# Designing a minibinder against an SDR family oxidoreductase

The target is an SDR family NAD(P)-dependent oxidoreductase from Pseudomonadota. Its site consists mostly of loops, which present a mix of charged, polar and hydrophobic side chains.

Target sequence: MLIPDDFHALIIGSTGSLGCAFADQLRLDRRCKSLTELSRSSHPGFDLRDPEAFDAVVQTLAAPAALSLIIDASGTLVIDGHRPEKALRELEARRLQQAMDINAIGPMLLIKALFPLLLQRGKVLYVKLSARVGSIQDNQTGGWYGYRASKAALNMMLQCLALEWQRTNPQAQVLALQPGTVRSRLSRDFVQPSMHALSPEESVRRCLAAIDQRTPKPGAQFIDYQGMAIPW

Starting binder: GKILSPDGLDFILELAQEEADYQGAPADSDDNPFAQLLRFAWRIDDENPNAEEDPDLSDEDAAELRDLLRKAAQ

Co-folded model of the target and the binder:
């Protein structure tokens, strides 16, 4: 079981649909000792595109003890009013860079800034929401150049983090988690529950159960909401 | 009236991409409903380039979307 007993949690991106659902369910978890939230609304100086501000933002966090469960539910599909690229001719350097900044570089620099607040010995779990479309091996449809690349880059850096962290804390675990395709409130007229689509609450319930089914492993783990390994 | 929002199109694109990848179906598959849904959603996105505005679906497009989602739900 990867989730620590008596955990002190941090939820990043806690005002988004999934982040809010994670916070709500974890507050009710019998293992939960405290839960701290980090979002643009709770911390107005917080912006994944502005890593120079992360140390100051982290100093304002009011965590009562060392953090042992960190869930980063941040990420974005849309950049400057545009969905990800469908073809090579649509690539633009600025949008590619922004996808990398928000989905990969920002989260990694944030966990760097948070690292002194994390439990240094014992069971600690860092979960970053990733996406199946970040798997190179699974990629059959192509397109979405910036988004897919940003999630693949995230996955590689999470692997590096896990290997380094486990040298000083063998009980540290790092998880790249695909939460499934989560229904928005705006699509429910078209989508039935049986369509491989999940409410935020159902996705989180399945994600937490999946995490509890995993055993500790060397390096990072890339899994889906059902607990199945996704190829890199 | 519009029946699809910007967030609804994002959802459909993500659903179709992830399910087609998971099922091993290339985007040009004629037999896979998620590949068909992906191509439909790509066309709607091309016709509505501002991702922050509601897509403008014709009656024909709305009917096609309903049919594709019904097939995908099987």

The binder has three helices and 74 residues, so any residue numbered above 74 belongs to the target. Each step mutates the incumbent, the best design so far. All structures and effects on binding are computed estimates, presumably reasonable but never measured.

## 1. Asp45Glu

Q: Would Asp45Glu make the binder better?

A: Probably not; predicted binding looks unchanged, and the starting design stays. Asp45, in helix 2, forms salt bridges with target Arg83 and Lys86. The longer glutamate still rests against Arg83 but makes neither bridge, which suggests that those bridges contribute little.

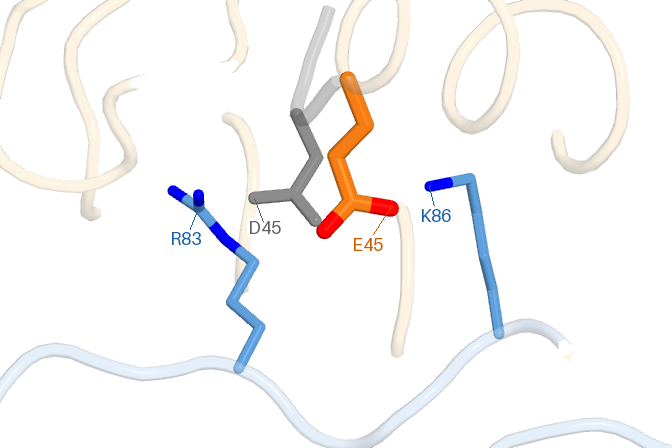
Asp45Glu, with the old side chain in gray, the new one in orange, and target Arg83 and Lys86 in blue. Dashes in these pictures mark polar contacts in a single prediction; the text goes by what most predictions agree on, which may be fewer bonds.

## 2. Leu65Gly

Q: Will the target be bound less tightly after Leu65Gly?

A: Yes, far less tightly in the prediction, so the mutation is dropped. Leu65, in helix 3, lies against target Phe190, whereas the variant cannot be placed reliably. Glycine removes a hydrophobic side chain and favors helices poorly, so both contact and fold may suffer.

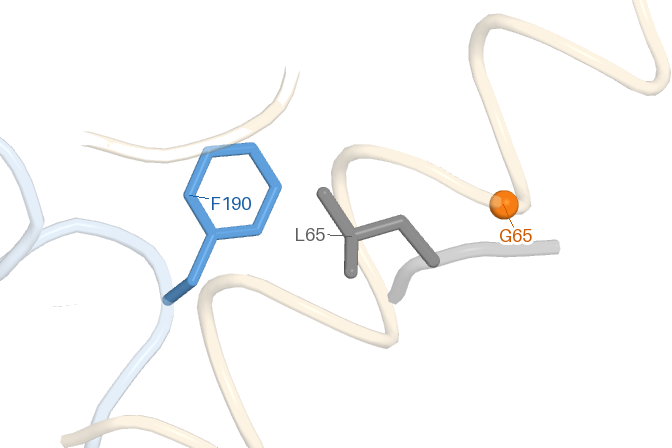
Leu65Gly, overlaid on the incumbent's pose, beside target Phe190.

## 3. Asp45Ile + Glu52Ala

Q: Could you please tell me whether Asp45Ile + Glu52Ala loses or gains affinity relative to the incumbent?

A: It loses predicted affinity and is discarded. Isoleucine cannot make Asp45's salt bridges, and alanine shortens a loop residue that touches target Gly81. No dependable pose emerges, and either mutation could be responsible.

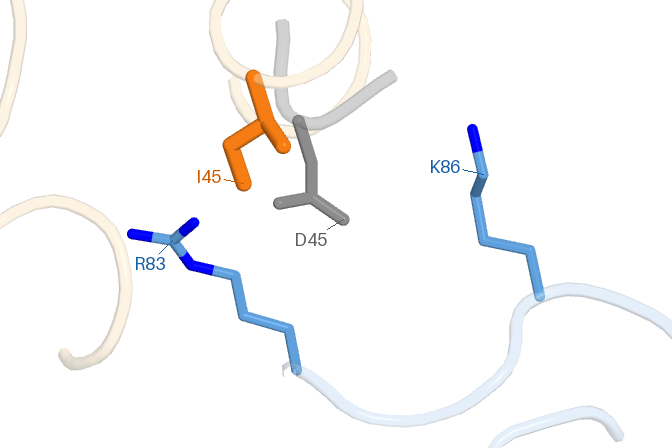
Asp45Ile beside target Arg83 and Lys86.

## 4. Phe34Ser

Q: Up, down, or flat: how does Phe34Ser affect binding?

A: Down, as computed, so phenylalanine stays. Phe34, in helix 2, only grazes target His196, and the variant's placement is uncertain. So slight a contact hardly explains the loss; the ring may instead support the binder's own core.

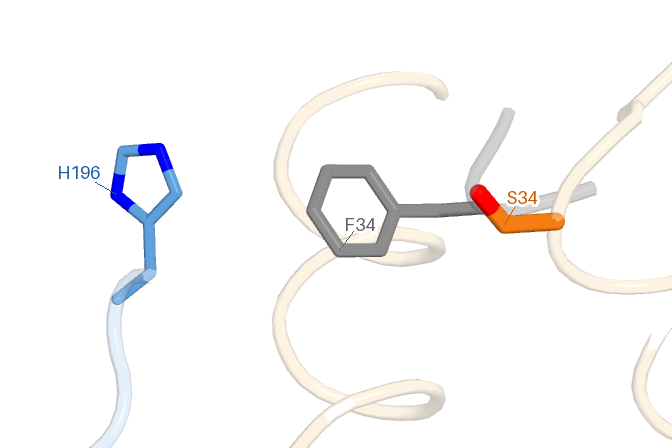
Phe34Ser, overlaid on the incumbent's pose, near target His196.

## 5. Asp21Tyr

Q: Would Asp21Tyr improve the binder?

A: Probably not; it looks far worse in the model and is rejected. Asp21, in helix 1, nestles against target Asp138 and Asn139. It hydrogen-bonds to the backbone of Gln140 and to both backbone and side chain of Thr141, and forms a salt bridge with Arg148. Tyrosine yields no trustworthy pose, plausibly because a bulky, neutral ring cannot replace a small carboxylate in this polar niche.

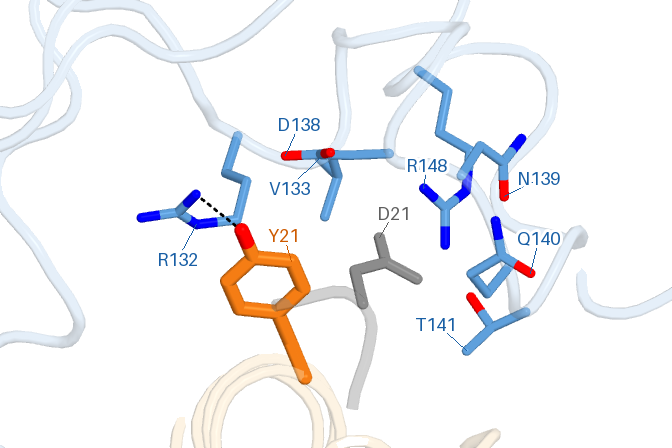
Asp21Tyr among target Asp138, Asn139, Gln140, Thr141 and Arg148.

## 6. Asp21Lys

Q: Will the target be held less tightly after Asp21Lys?

A: Yes, weaker binding is predicted, and Asp21 stays. The variant has no clear placement. Lysine cannot accept hydrogen bonds as aspartate does, and would bring a positive charge toward target Arg148, both likely costs.

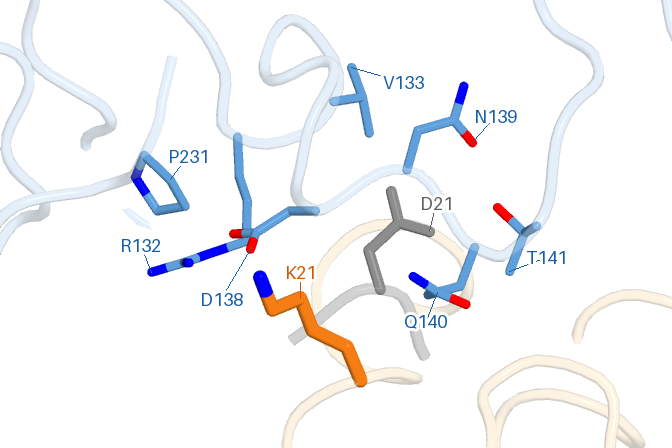
Asp21Lys, overlaid on the incumbent's pose, near target Arg132, Asp138, Asn139, Gln140 and Thr141.

## 7. Leu69Phe + Ala73Pro

Q: Would you kindly say whether Leu69Phe + Ala73Pro loses or gains affinity?

A: It loses a great deal of predicted affinity and is dropped. In helix 3, Leu69 contacts target Phe190 and Met195, and Ala73 also meets Met195. With the variant's pose unresolved, the cause is uncertain: phenylalanine may crowd its neighbors, proline may disrupt the helix end, or both.

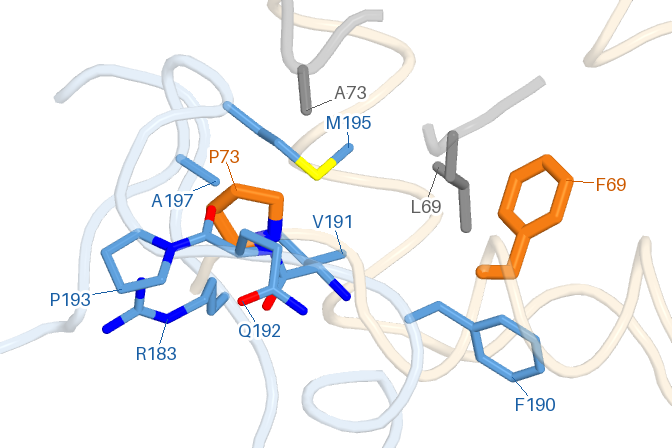
Leu69Phe + Ala73Pro, overlaid on the incumbent's pose, near target Phe190, Val191, Pro193 and Met195.

## 8. Pro6Ala

Q: Up, down, or flat: what does Pro6Ala do to binding?

A: Up, by prediction, and this variant becomes the incumbent. Position 6, at the start of helix 1, keeps its backbone hydrogen bond to target Arg83. Farther along, binder Phe11 gains contact with Ser184, Glu14 with Thr181, and Leu15 with Pro193, while Leu69 leaves Met195. Removing proline's rigid ring may let helix 1 settle more closely.

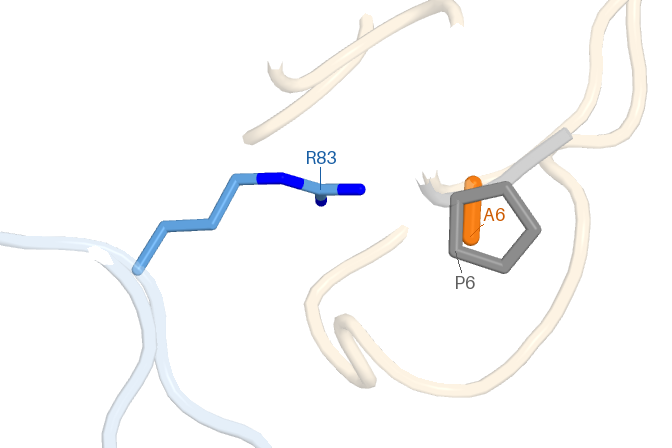
Pro6Ala beside target Arg83.

## 9. Ile12Lys + Asp21Ser

Q: Would Ile12Lys + Asp21Ser make a better binder?

A: Probably not; modelled binding is much worse, and the incumbent stands. Ile12, in helix 1, only brushes target Leu186, and the variant's contacts cannot be assigned reliably. Serine lacks the charge that pairs Asp21 with Arg148, while lysine may disturb the binder's hydrophobic packing. Their effects cannot be separated.

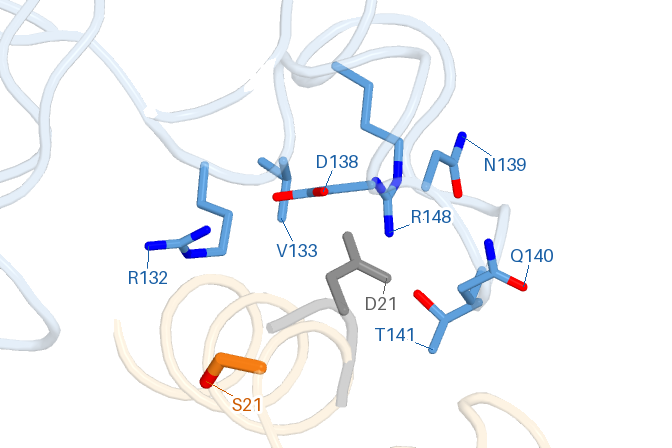
Asp21Ser, overlaid on the incumbent's pose, near target Asp138, Asn139, Gln140, Thr141 and Arg148.

## 10. Gln17His

Q: Will Gln17His loosen the hold on the target?

A: No, a tighter hold is predicted, and the mutation joins Pro6Ala in the incumbent. Gln17, in helix 1, hydrogen-bonds to target Thr141 and leans on Trp144. Histidine does the same and adds a hydrogen bond to Arg148; elsewhere, binder Arg66 gains one to the backbone of Asp189. A flat, polar ring seems suited to a spot that offers both aromatic surface and hydrogen-bond partners.

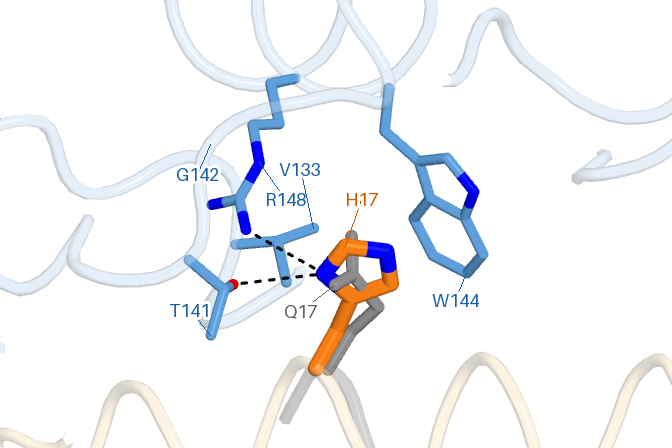
Gln17His among target Val133, Thr141, Gly142, Trp144 and Arg148.

## 11. Glu14Met + Asn48Tyr

Q: Could you tell me, please, whether Glu14Met + Asn48Tyr loses or gains affinity?

A: It gains predicted affinity, and both mutations are kept. Glu14, in helix 1, touches target Thr181; methionine also reaches Leu77, Trp144 and Tyr147, a largely hydrophobic patch that presumably prefers an uncharged partner. Loop residue Asn48 scarcely meets Arg83, whereas Tyr48 hydrogen-bonds to it through the binder's backbone. Binder Ser5, Asp7 and Phe11 give up contacts around Ser184 and Arg185. Neither mutation is tested alone, so the credit belongs to the pair.

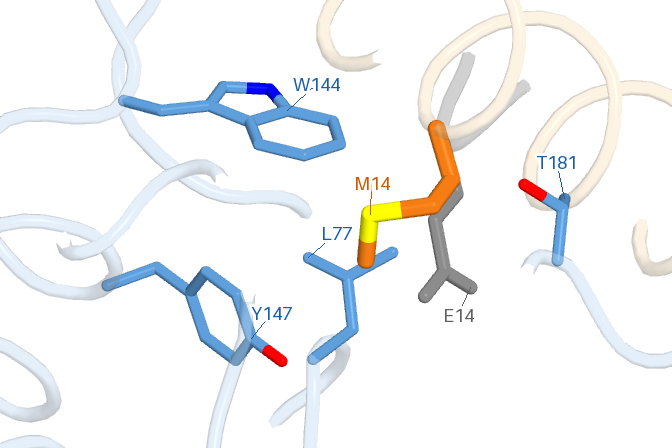
Glu14Met among target Leu77, Trp144, Tyr147 and Thr181.

## 12. Leu13Tyr + Asp45Glu

Q: Up, down, or flat: where does Leu13Tyr + Asp45Glu take binding?

A: Flat, in the model, so neither is kept. Tyr13, in helix 1, preserves leucine's contact with target Trp144 and adds Arg83. Glu45 touches Arg83 but loses aspartate's salt bridges and approaches the like-charged Glu90. Binder Tyr48 also loses its backbone hydrogen bond. These changes may cancel, or each may matter little.

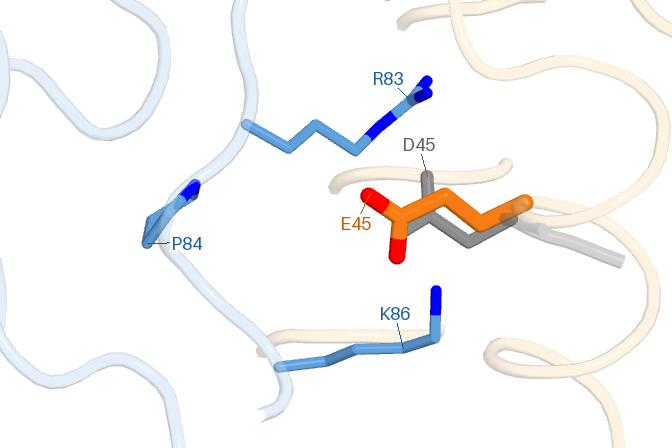
Asp45Glu beside target Arg83, Pro84 and Lys86.

## 13. Asp45Glu

Q: Would Asp45Glu alone improve the current incumbent?

A: Probably not; computed binding looks unchanged, and aspartate remains. Glutamate again gives up the bridges to target Arg83 and Lys86 while touching Arg83, and the binder's N-terminal loop picks up contacts with Leu186, Ser187 and Asp189. Comparison with step 12 suggests that Leu13Tyr is roughly neutral too.

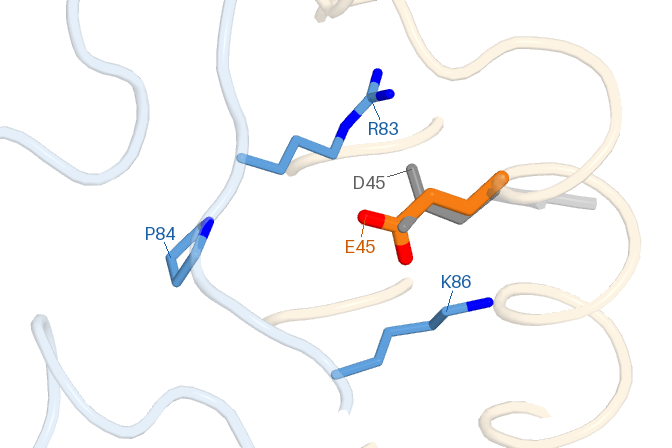
Asp45Glu with target Arg83, Pro84 and Lys86.

## 14. Asp45Tyr

Q: Will the target be bound less tightly after Asp45Tyr?

A: No, about equally tightly by prediction, so the incumbent stays. Tyrosine trades the salt bridges for packing along target Arg83, Lys86 and Glu90, plus a hydrogen bond to Glu90. Position 45 apparently does not require a negative charge.

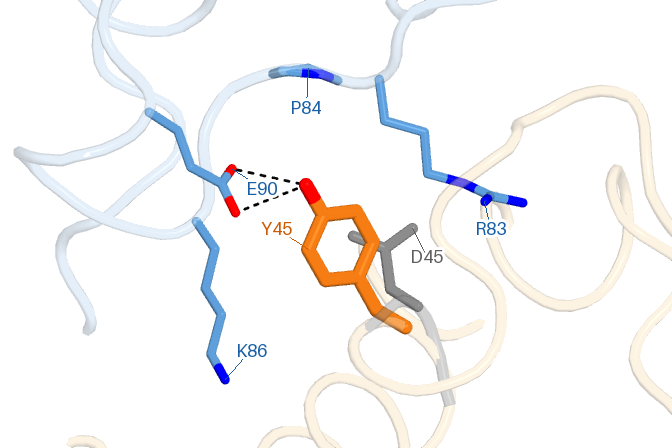
Asp45Tyr beside target Arg83, Pro84, Lys86 and Glu90.

## 15. Ala27Gly

Q: May I ask whether Ala27Gly loses or gains affinity against the incumbent?

A: It loses predicted affinity and is set aside. Ala27, in the loop after helix 1, sits against target Thr141, while glycine only skims Gln140 and Thr141. The missing methyl group and a looser loop may outweigh the contacts gained elsewhere by binder Ile3, Phe11 and Glu18.

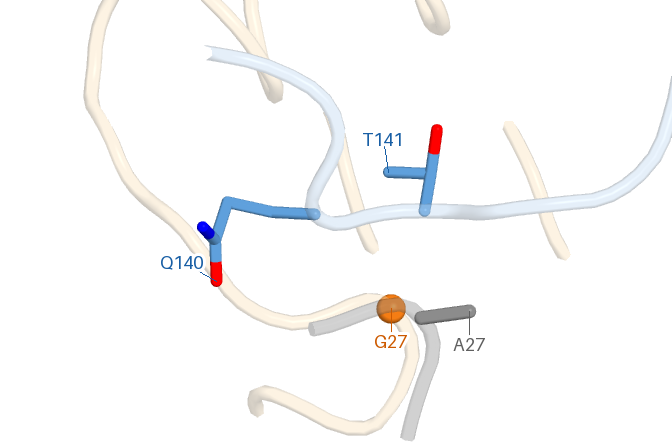
Ala27Gly beside target Gln140 and Thr141.

## The resulting design

The best design carries Pro6Ala + Glu14Met + Gln17His + Asn48Tyr. It is predicted to bind far better than the start, with a confidently modelled interface.

Final sequence: GKILSADGLDFILMLAHEEADYQGAPADSDDNPFAQLLRFAWRIDDEYPNAEEDPDLSDEDAAELRDLLRKAAQ

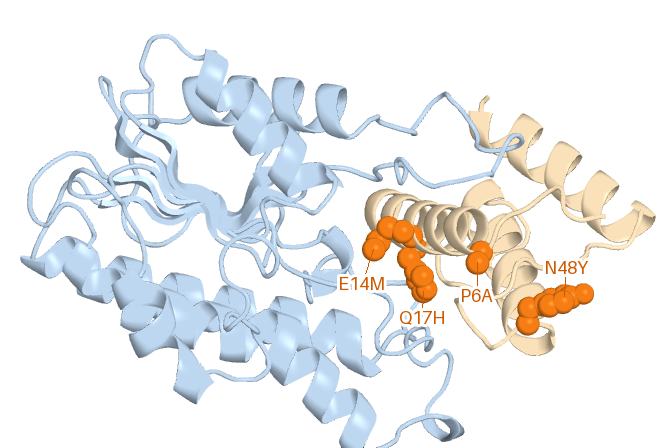
The final complex, with the target pale blue, the binder pale orange, and the side chains of binder Ala6, Met14, His17 and Tyr48 as orange spheres.

## What this target wants

The predictions favor an interface carried by helix 1. They prefer a small acid, Asp21, against target Thr141 and Arg148, a polar ring, His17, beside it, and alanine over proline at position 6. Hydrophobic Met14 against target Leu77, Trp144 and Tyr147 is favored in combination with Tyr48. Binder Asp10, Phe11 and Glu18 supply a salt bridge, packing and hydrogen bonds respectively, though none is tested.

Beyond that helix, the predictions favor keeping Ala27 and the hydrophobic Phe34 and Leu65. Leu65 no longer contacts the target in the final model, so its role may be structural. Position 45 accepts aspartate, glutamate or tyrosine about equally.

The predictions argue against bulky or positive replacements for Asp21, glycine at 27 or 65, and serine at 34. They also disfavor Asp45Ile + Glu52Ala, Leu69Phe + Ala73Pro and Ile12Lys + Asp21Ser, each judged only as a pair.